# Side-chain replacements in a minibinder against thymidylate kinase

The target was thymidylate kinase from Paenibacillaceae: MDKDEHIQLLNRHVDYLEQQCNWMDSLGHTKPSTSVFYLLERFHLNHRAAFINSAAIEILEKRLSRLNAHCILLTLTEDVVKPRFIESRSETWKSYVMESHSTVSEACQKFLEDQEKLRMCAKQSLVPTLEINTDEADWDSYAEQILTRIQLNGS

The starting binder had 65 residues: MPIILIEHKEPSEVTIKLTLENAKKLGAGEITYFYPNGEIEIIPLGNENAKYKIDPYLDVEKYLQ

The site centered on the target strands spanning Ser35 to Glu41 and His70 to Leu74. The binder's first strand lay between them, and its second strand ran along the other side of target Ser35 to Leu39. A binder loop and helix reached toward target Arg89, Phe111 and Trp139.

All structures and effects on binding here were computed, and none has been tested experimentally. Each design was made from, and compared with, the best one so far, called the parent.

## 1. Leu5→His and Asn37→Leu

With Leu5→His and Asn37→Leu in place, predicted binding fell sharply. No reliable complex emerged. Binder Leu5, on the first strand, had nestled among target Leu40, Phe43, Leu64 and Cys71, whereas loop residue Asn37 only grazed target Leu9. A polar ring in that greasy pocket was the likelier cause.

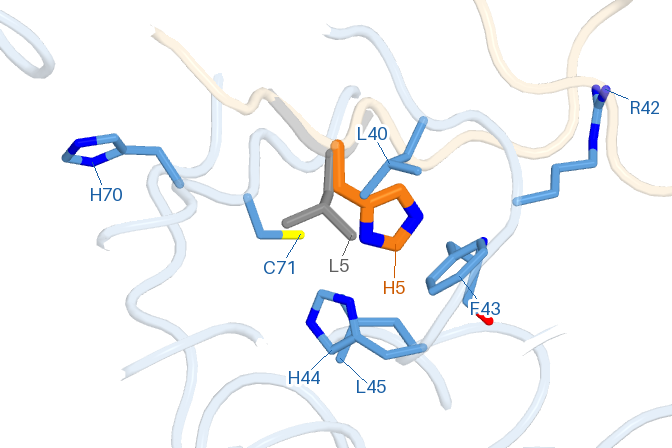
Leu5→His with target Leu40, Phe43 and Cys71, showing the old side chain in gray, the new one in orange and target residues in blue. The close-ups each come from a single predicted structure, whose polar contacts are dashed; the discussion ignores those that don't recur across predictions.

## 2. Ser12→Asp and Glu30→His

Bearing Ser12→Asp and Glu30→His, the binder was predicted to bind with about unchanged strength. On the first helix, Asp12 traded serine's hydrogen bonds to target Glu41 and Arg42 for a salt bridge with target Arg89, which binder Glu13 lost. His30 kept the second strand's backbone bonds to target Ser35 and Phe37, which need no particular side chain. The parent stayed.

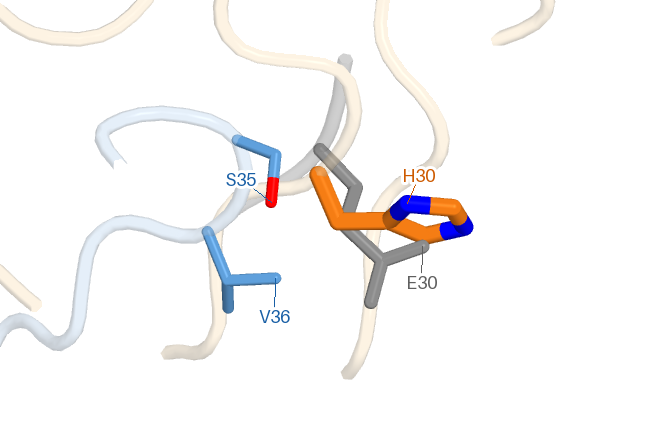
Glu30→His beside target Ser35 and Val36.

## 3. Lys25→Ser and Tyr33→Phe

The Lys25→Ser, Tyr33→Phe design was expected to bind about as tightly as the parent and was not kept. Ser25, in the first helix, could not form lysine's salt bridge to target Glu144. Phe33 still touched target Leu39 but lacked the hydroxyl that had bonded to target Glu41. Neither polar link appeared essential here.

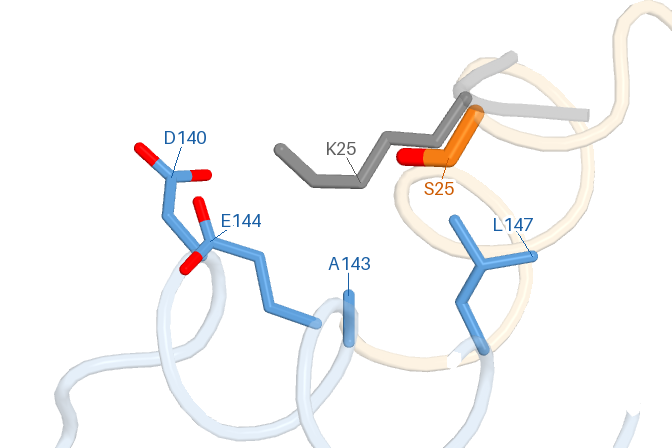
Lys25→Ser with target Asp140, Ala143, Glu144 and Leu147.

## 4. Ile3→Met and Tyr35→Ser

Modeled binding for the Ile3→Met, Tyr35→Ser design seemed level with the parent's, so the parent remained. Met3, similarly nonpolar, met the same target residues as isoleucine: Leu17, Tyr38, Leu67 and Ala69. Position 35, on the second strand, lost its backbone bond to target His13, but binder Gly38 gained one, perhaps compensating.

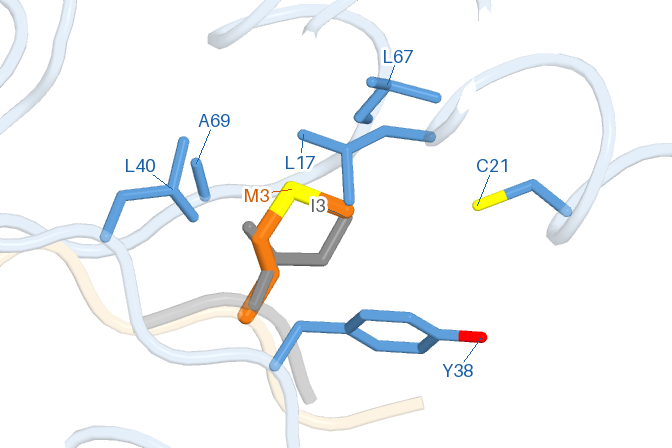
Ile3→Met among target Leu17, Tyr38, Leu67 and Ala69.

## 5. Asp55→Ile and Glu61→Phe

After Asp55→Ile and Glu61→Phe, the binder was predicted to bind more tightly, and it became the parent. Neither position, in the fourth strand and second helix respectively, touched the target steadily before or after. Binder Pro56 newly reached target Leu9, while a few contacts elsewhere disappeared. The contacts did not explain the gain.

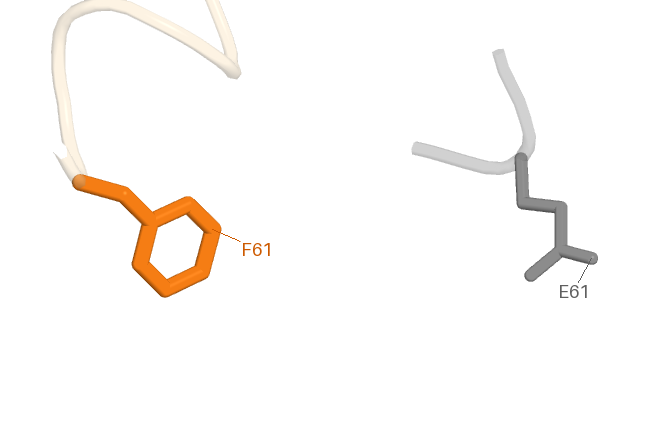
Glu61→Phe with the old binder laid onto the new pose and no target residue close enough to draw.

## 6. Lys9→Arg and Val14→Ile

Set against the parent, the Lys9→Arg, Val14→Ile design was indistinguishable in computed binding and was dropped. Loop residue Arg9 still lay against target Phe111 and Leu118. It gained a salt bridge with target Asp114, but lost the hydrogen bond to target Asn46 and approached the positive target Arg42, changes that may have canceled out. Ile14, like valine, touched target Trp139.

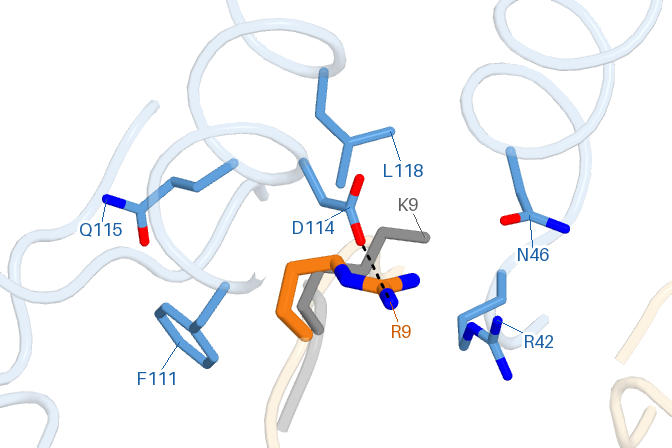
Lys9→Arg with target Arg42, Asn46, Phe111, Asp114 and Leu118.

## 7. Leu5→Phe and His8→Arg

With Leu5→Phe and His8→Arg in place, expected binding dropped steeply. The complex could not be modeled with confidence. Phenylalanine may have been too bulky for the pocket at target Leu40 and Phe43, suggesting that shape mattered as well as hydrophobicity. Arg8 could also have been responsible, bringing positive charge to where histidine had touched target Arg42 and bonded to target Glu41.

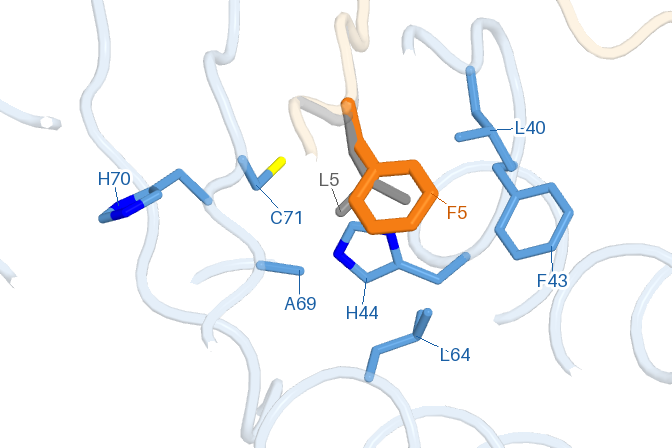
Leu5→Phe with target Leu40, Phe43, His44 and Cys71.

## 8. Phe34→Gln and Pro56→Lys

Bearing Phe34→Gln and Pro56→Lys, the binder was predicted to bind far less strongly. Phe34, on the second strand, had covered a largely nonpolar patch including target Tyr16, Leu17, Leu39 and Leu40. Glutamine kept the backbone pairing and added a hydrogen bond to the backbone of target Glu41, but covered less of the patch. Lys56 lost proline's contact with target Leu9. Reduced nonpolar contact plausibly caused the decline.

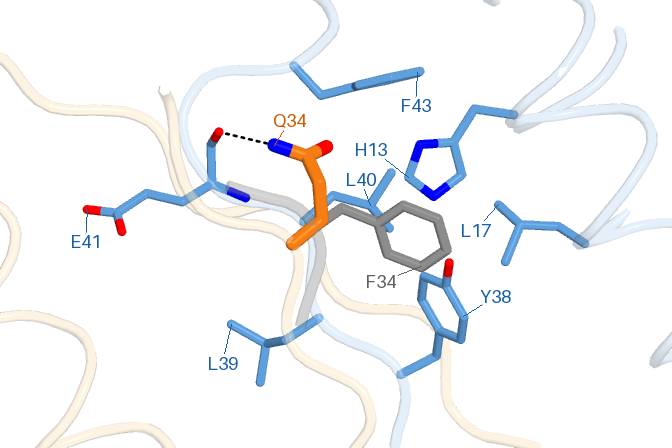
Phe34→Gln with target His13, Leu17, Leu39, Leu40 and Glu41.

## 9. Ala23→Lys and Tyr33→Arg

The Ala23→Lys, Tyr33→Arg design was expected to bind much less tightly than the parent. Ala23, on the first helix, had rested against target Phe37; lysine made no lasting contact. Arg33 formed a salt bridge with target Glu41 but left target Leu39, and the binder shifted. Long, charged side chains probably suited these nonpolar contacts poorly.

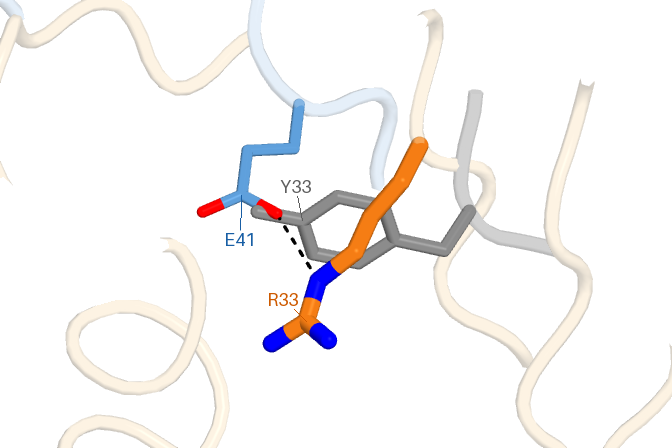
Tyr33→Arg beside target Glu41, with the old binder laid onto the new pose.

## 10. His8→Trp and Thr32→Tyr

Predicted binding for the His8→Trp, Thr32→Tyr design was lower than the parent's. On the second strand, Tyr32 added contacts with target Tyr16 and Val36. Trp8 kept target Leu74 but lost target Glu41 and Arg42, and the neighboring binder Glu7 lost hydrogen bonds to target His44 and Asn46. Disturbing this polar network may have outweighed the added packing.

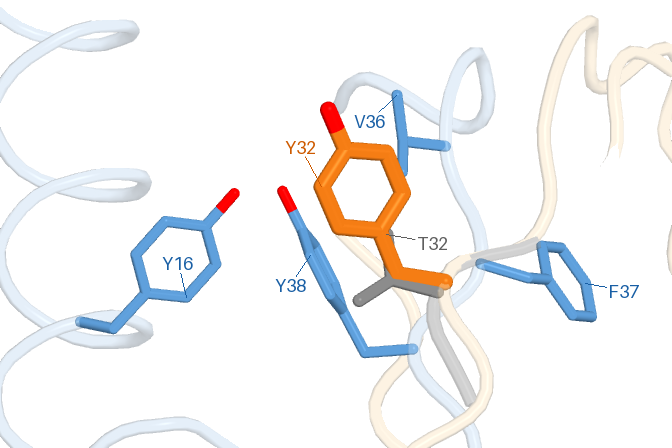
Thr32→Tyr with target Tyr16, Val36, Phe37 and Tyr38.

## 11. Glu21→Asp and Ile40→Thr

After Glu21→Asp and Ile40→Thr, the binder was predicted to bind far more loosely. Shortening helix residue 21 withdrew it from the like charge of target Asp140, ordinarily a helpful change. However, Thr40 on the third strand lost isoleucine's contact with target His13, and the binder moved. Aspartate's poor helix propensity or the lost packing might have been responsible.

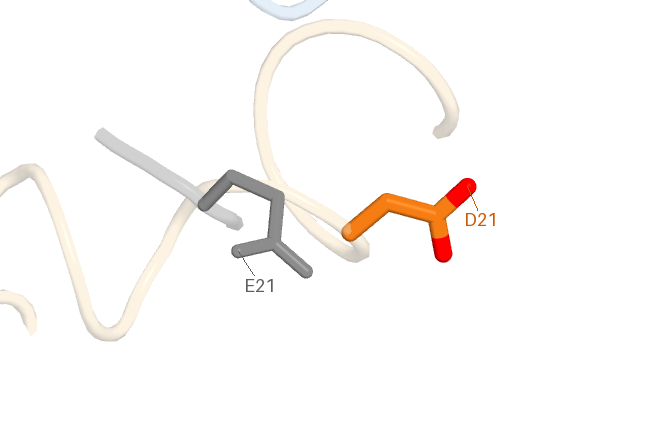
Glu21→Asp with the old binder laid onto the new pose and no target residue near enough to show.

## 12. Ala28→Gln and Tyr63→Gln

Compared with the parent, the Ala28→Gln, Tyr63→Gln design was inferior in modeled binding. Loop residue Ala28 had touched target Phe37, whereas the larger, polar glutamine only brushed target Ser35. The binder's first residues also lost their hold on target Ser33 and Thr34. Position 63, in the second helix, had no steady target contact either way, so any effect there was presumably indirect.

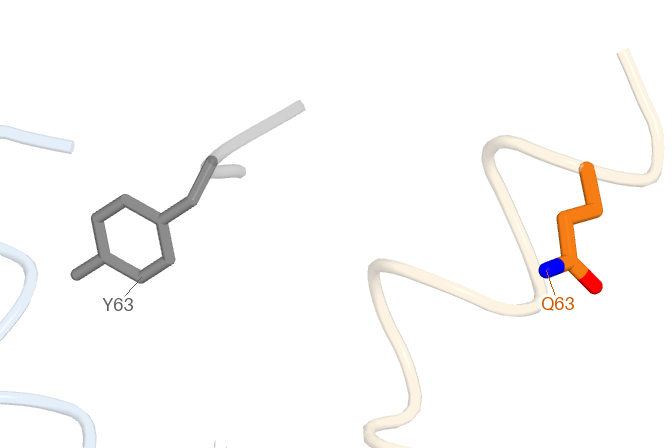
Tyr63→Gln with the old binder laid onto the new pose and no target residue within drawing range.

## 13. Pro2→Met and Pro36→Arg

With Pro2→Met and Pro36→Arg in place, computed binding fell greatly. No dependable pose was found. Binder Pro2 had touched target Thr34 and Phe37, and loop residue Pro36 had lain against target Glu41 and Arg42. Losing proline's rigidity, or placing a positive charge beside that arginine, could have done the damage.

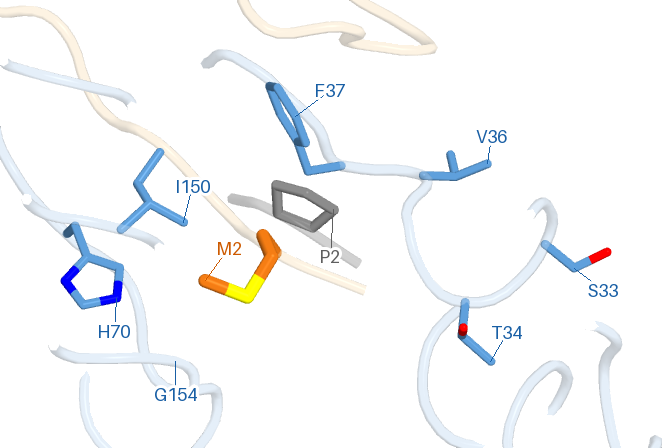
Pro2→Met with target Ser33, Thr34, Val36 and Phe37.

## 14. Glu7→Phe and Thr15→Arg

Bearing Glu7→Phe and Thr15→Arg, the binder was expected to bind much more weakly. Glu7, at the end of the first strand, had hydrogen-bonded to the target backbone from Phe43 to Asn46. Phenylalanine could not do this, and its backbone paired with target Leu40 and Arg42 instead of Ile72 and Leu74, suggesting that the strand had slipped. Helix residue Arg15 gained a salt bridge with target Glu41 but sat near the like-charged target Arg42.

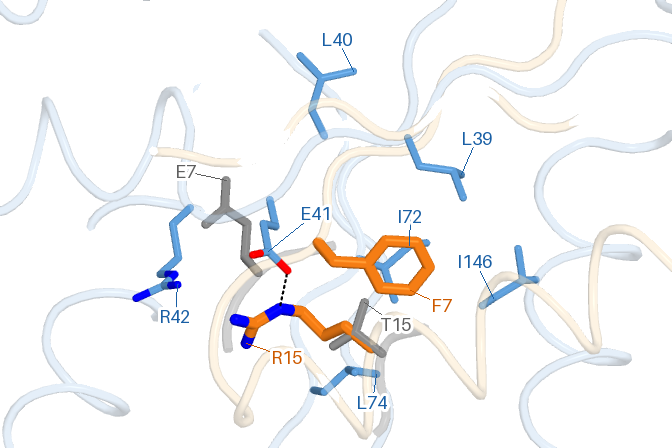
Glu7→Phe and Thr15→Arg with target Leu40, Glu41, Arg42, Ile72 and Leu74.

## 15. Tyr33→Phe and Tyr63→Leu

The Tyr33→Phe, Tyr63→Leu design was predicted to bind far less tightly than the parent. Phe33 again lost the bond to target Glu41, a loss tolerated in design 3, although on an earlier parent. Suspicion therefore fell on position 63, also replaced in design 12. It made no steady target contact, so the tyrosine may have supported the binder's own fold.

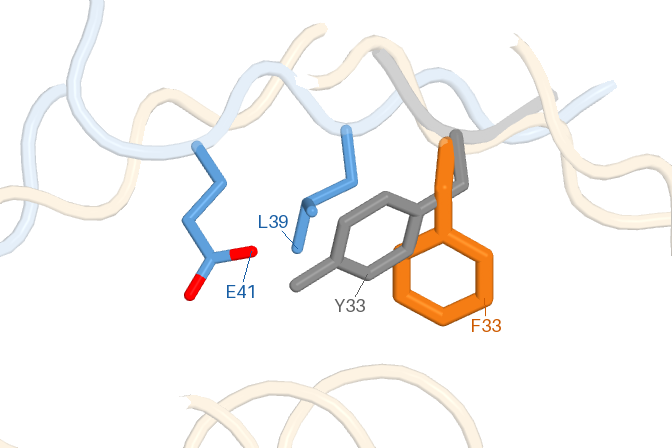
Tyr33→Phe beside target Leu39 and Glu41.

## 16. Glu7→Lys and Ala28→Val

Expected binding for the Glu7→Lys, Ala28→Val design was far below the parent's. The binder found no convincing placement. A carboxylate can accept hydrogen bonds from backbone amides such as those of target Phe43 to Asn46, which neither lysine nor phenylalanine can do. This pointed to Glu7 as an anchor, although valine might also have crowded target Phe37.

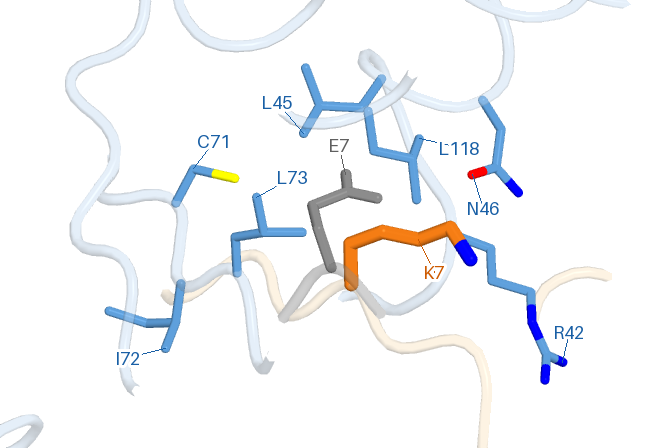
Glu7→Lys with target Arg42, Leu45, Asn46 and Ile72.

## 17. Lys9→Leu and Phe34→Val

After Lys9→Leu and Phe34→Val, the binder was predicted to bind more loosely. Leu9 retained target Phe111 and Leu118 but lost the hydrogen bond to target Asn46, as arginine had without apparent harm. Val34, like glutamine earlier, failed to reach target Tyr16 and Leu17. The missing aromatic ring was a likely contributor.

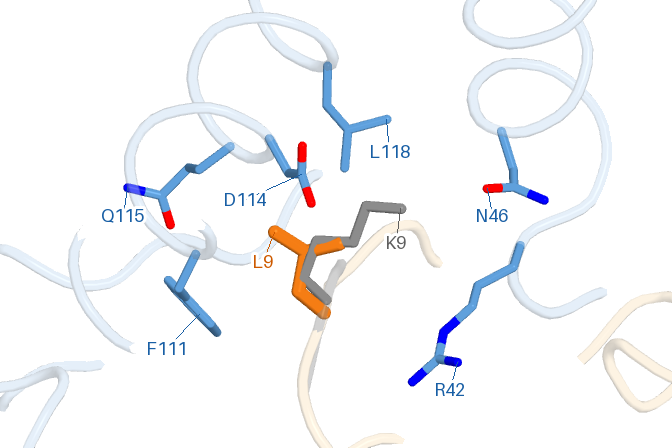
Lys9→Leu with target Asn46, Phe111, Asp114 and Leu118.

## 18. Pro2→Tyr and Pro56→Val

Set against the parent, the Pro2→Tyr, Pro56→Val design was far superior in predicted binding and replaced it. Tyr2 stayed against target Phe37 and added backbone pairing with target Val36, using an amide hydrogen that proline lacks. Val56 moved from target Leu9 to Leu39 as binder residues 51 to 61 took over the target strand edge previously held by the second strand.

Valine favors strands and may have enabled this rearrangement. Methionine at position 2 and lysine at 56 had appeared in much poorer designs, so removing a proline was no guarantee, and neither replacement could be credited alone.

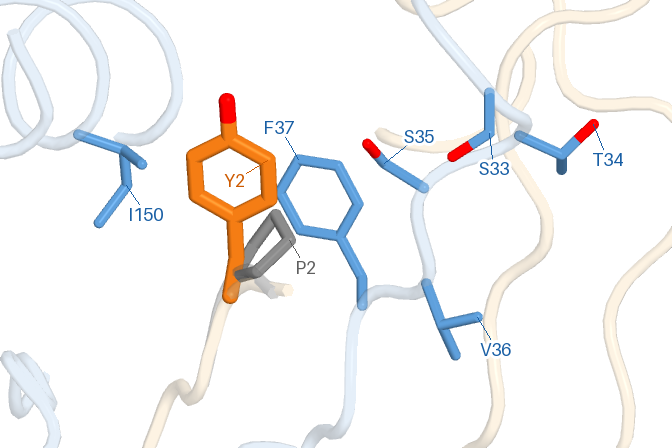
Pro2→Tyr with target Thr34, Ser35, Val36 and Phe37.

## The resulting binder

Design 18 was the best overall, with a confidently modeled interface and far stronger predicted binding than the start. It carried Pro2→Tyr, Asp55→Ile, Pro56→Val and Glu61→Phe. The replacements from design 5 now touched the target: Ile55 met target Val36 and Tyr38, and Phe61 met target Asn46, His47 and Ala50.

Its sequence was: MYIILIEHKEPSEVTIKLTLENAKKLGAGEITYFYPNGEIEIIPLGNENAKYKIIVYLDVFKYLQ

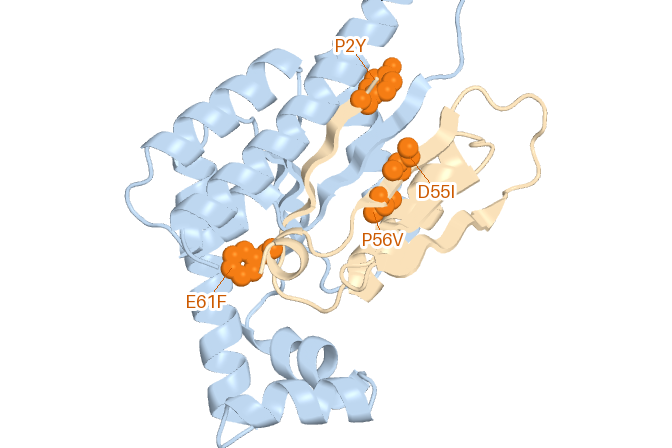
The final complex, with the target in pale blue, the binder in pale orange and side chains that differ from the start as orange spheres.

## What the predictions favored

The predictions favored a binder that paired its backbone with the target's strands. On the binder's first strand, they preferred a nonpolar residue at position 3, leucine at 5 for the pocket at target Leu40 and Phe43, and glutamate at 7 for the target backbone from Phe43 to Asn46. His8 was best left beside target Glu41, while lysine or arginine served at 9. The best design added tyrosine at 2 and nonpolar residues at 55, 56 and 61. In the earlier arrangement, Phe34 and small residues at 23 and 28 were favored, but these no longer contacted the target in the final model.

The modeled results argued against rings at binder position 5, losing the carboxylate at 7, replacing Tyr63, and trading nonpolar contacts for salt bridges. Because every replacement came in a pair, these position-level preferences remained inferences.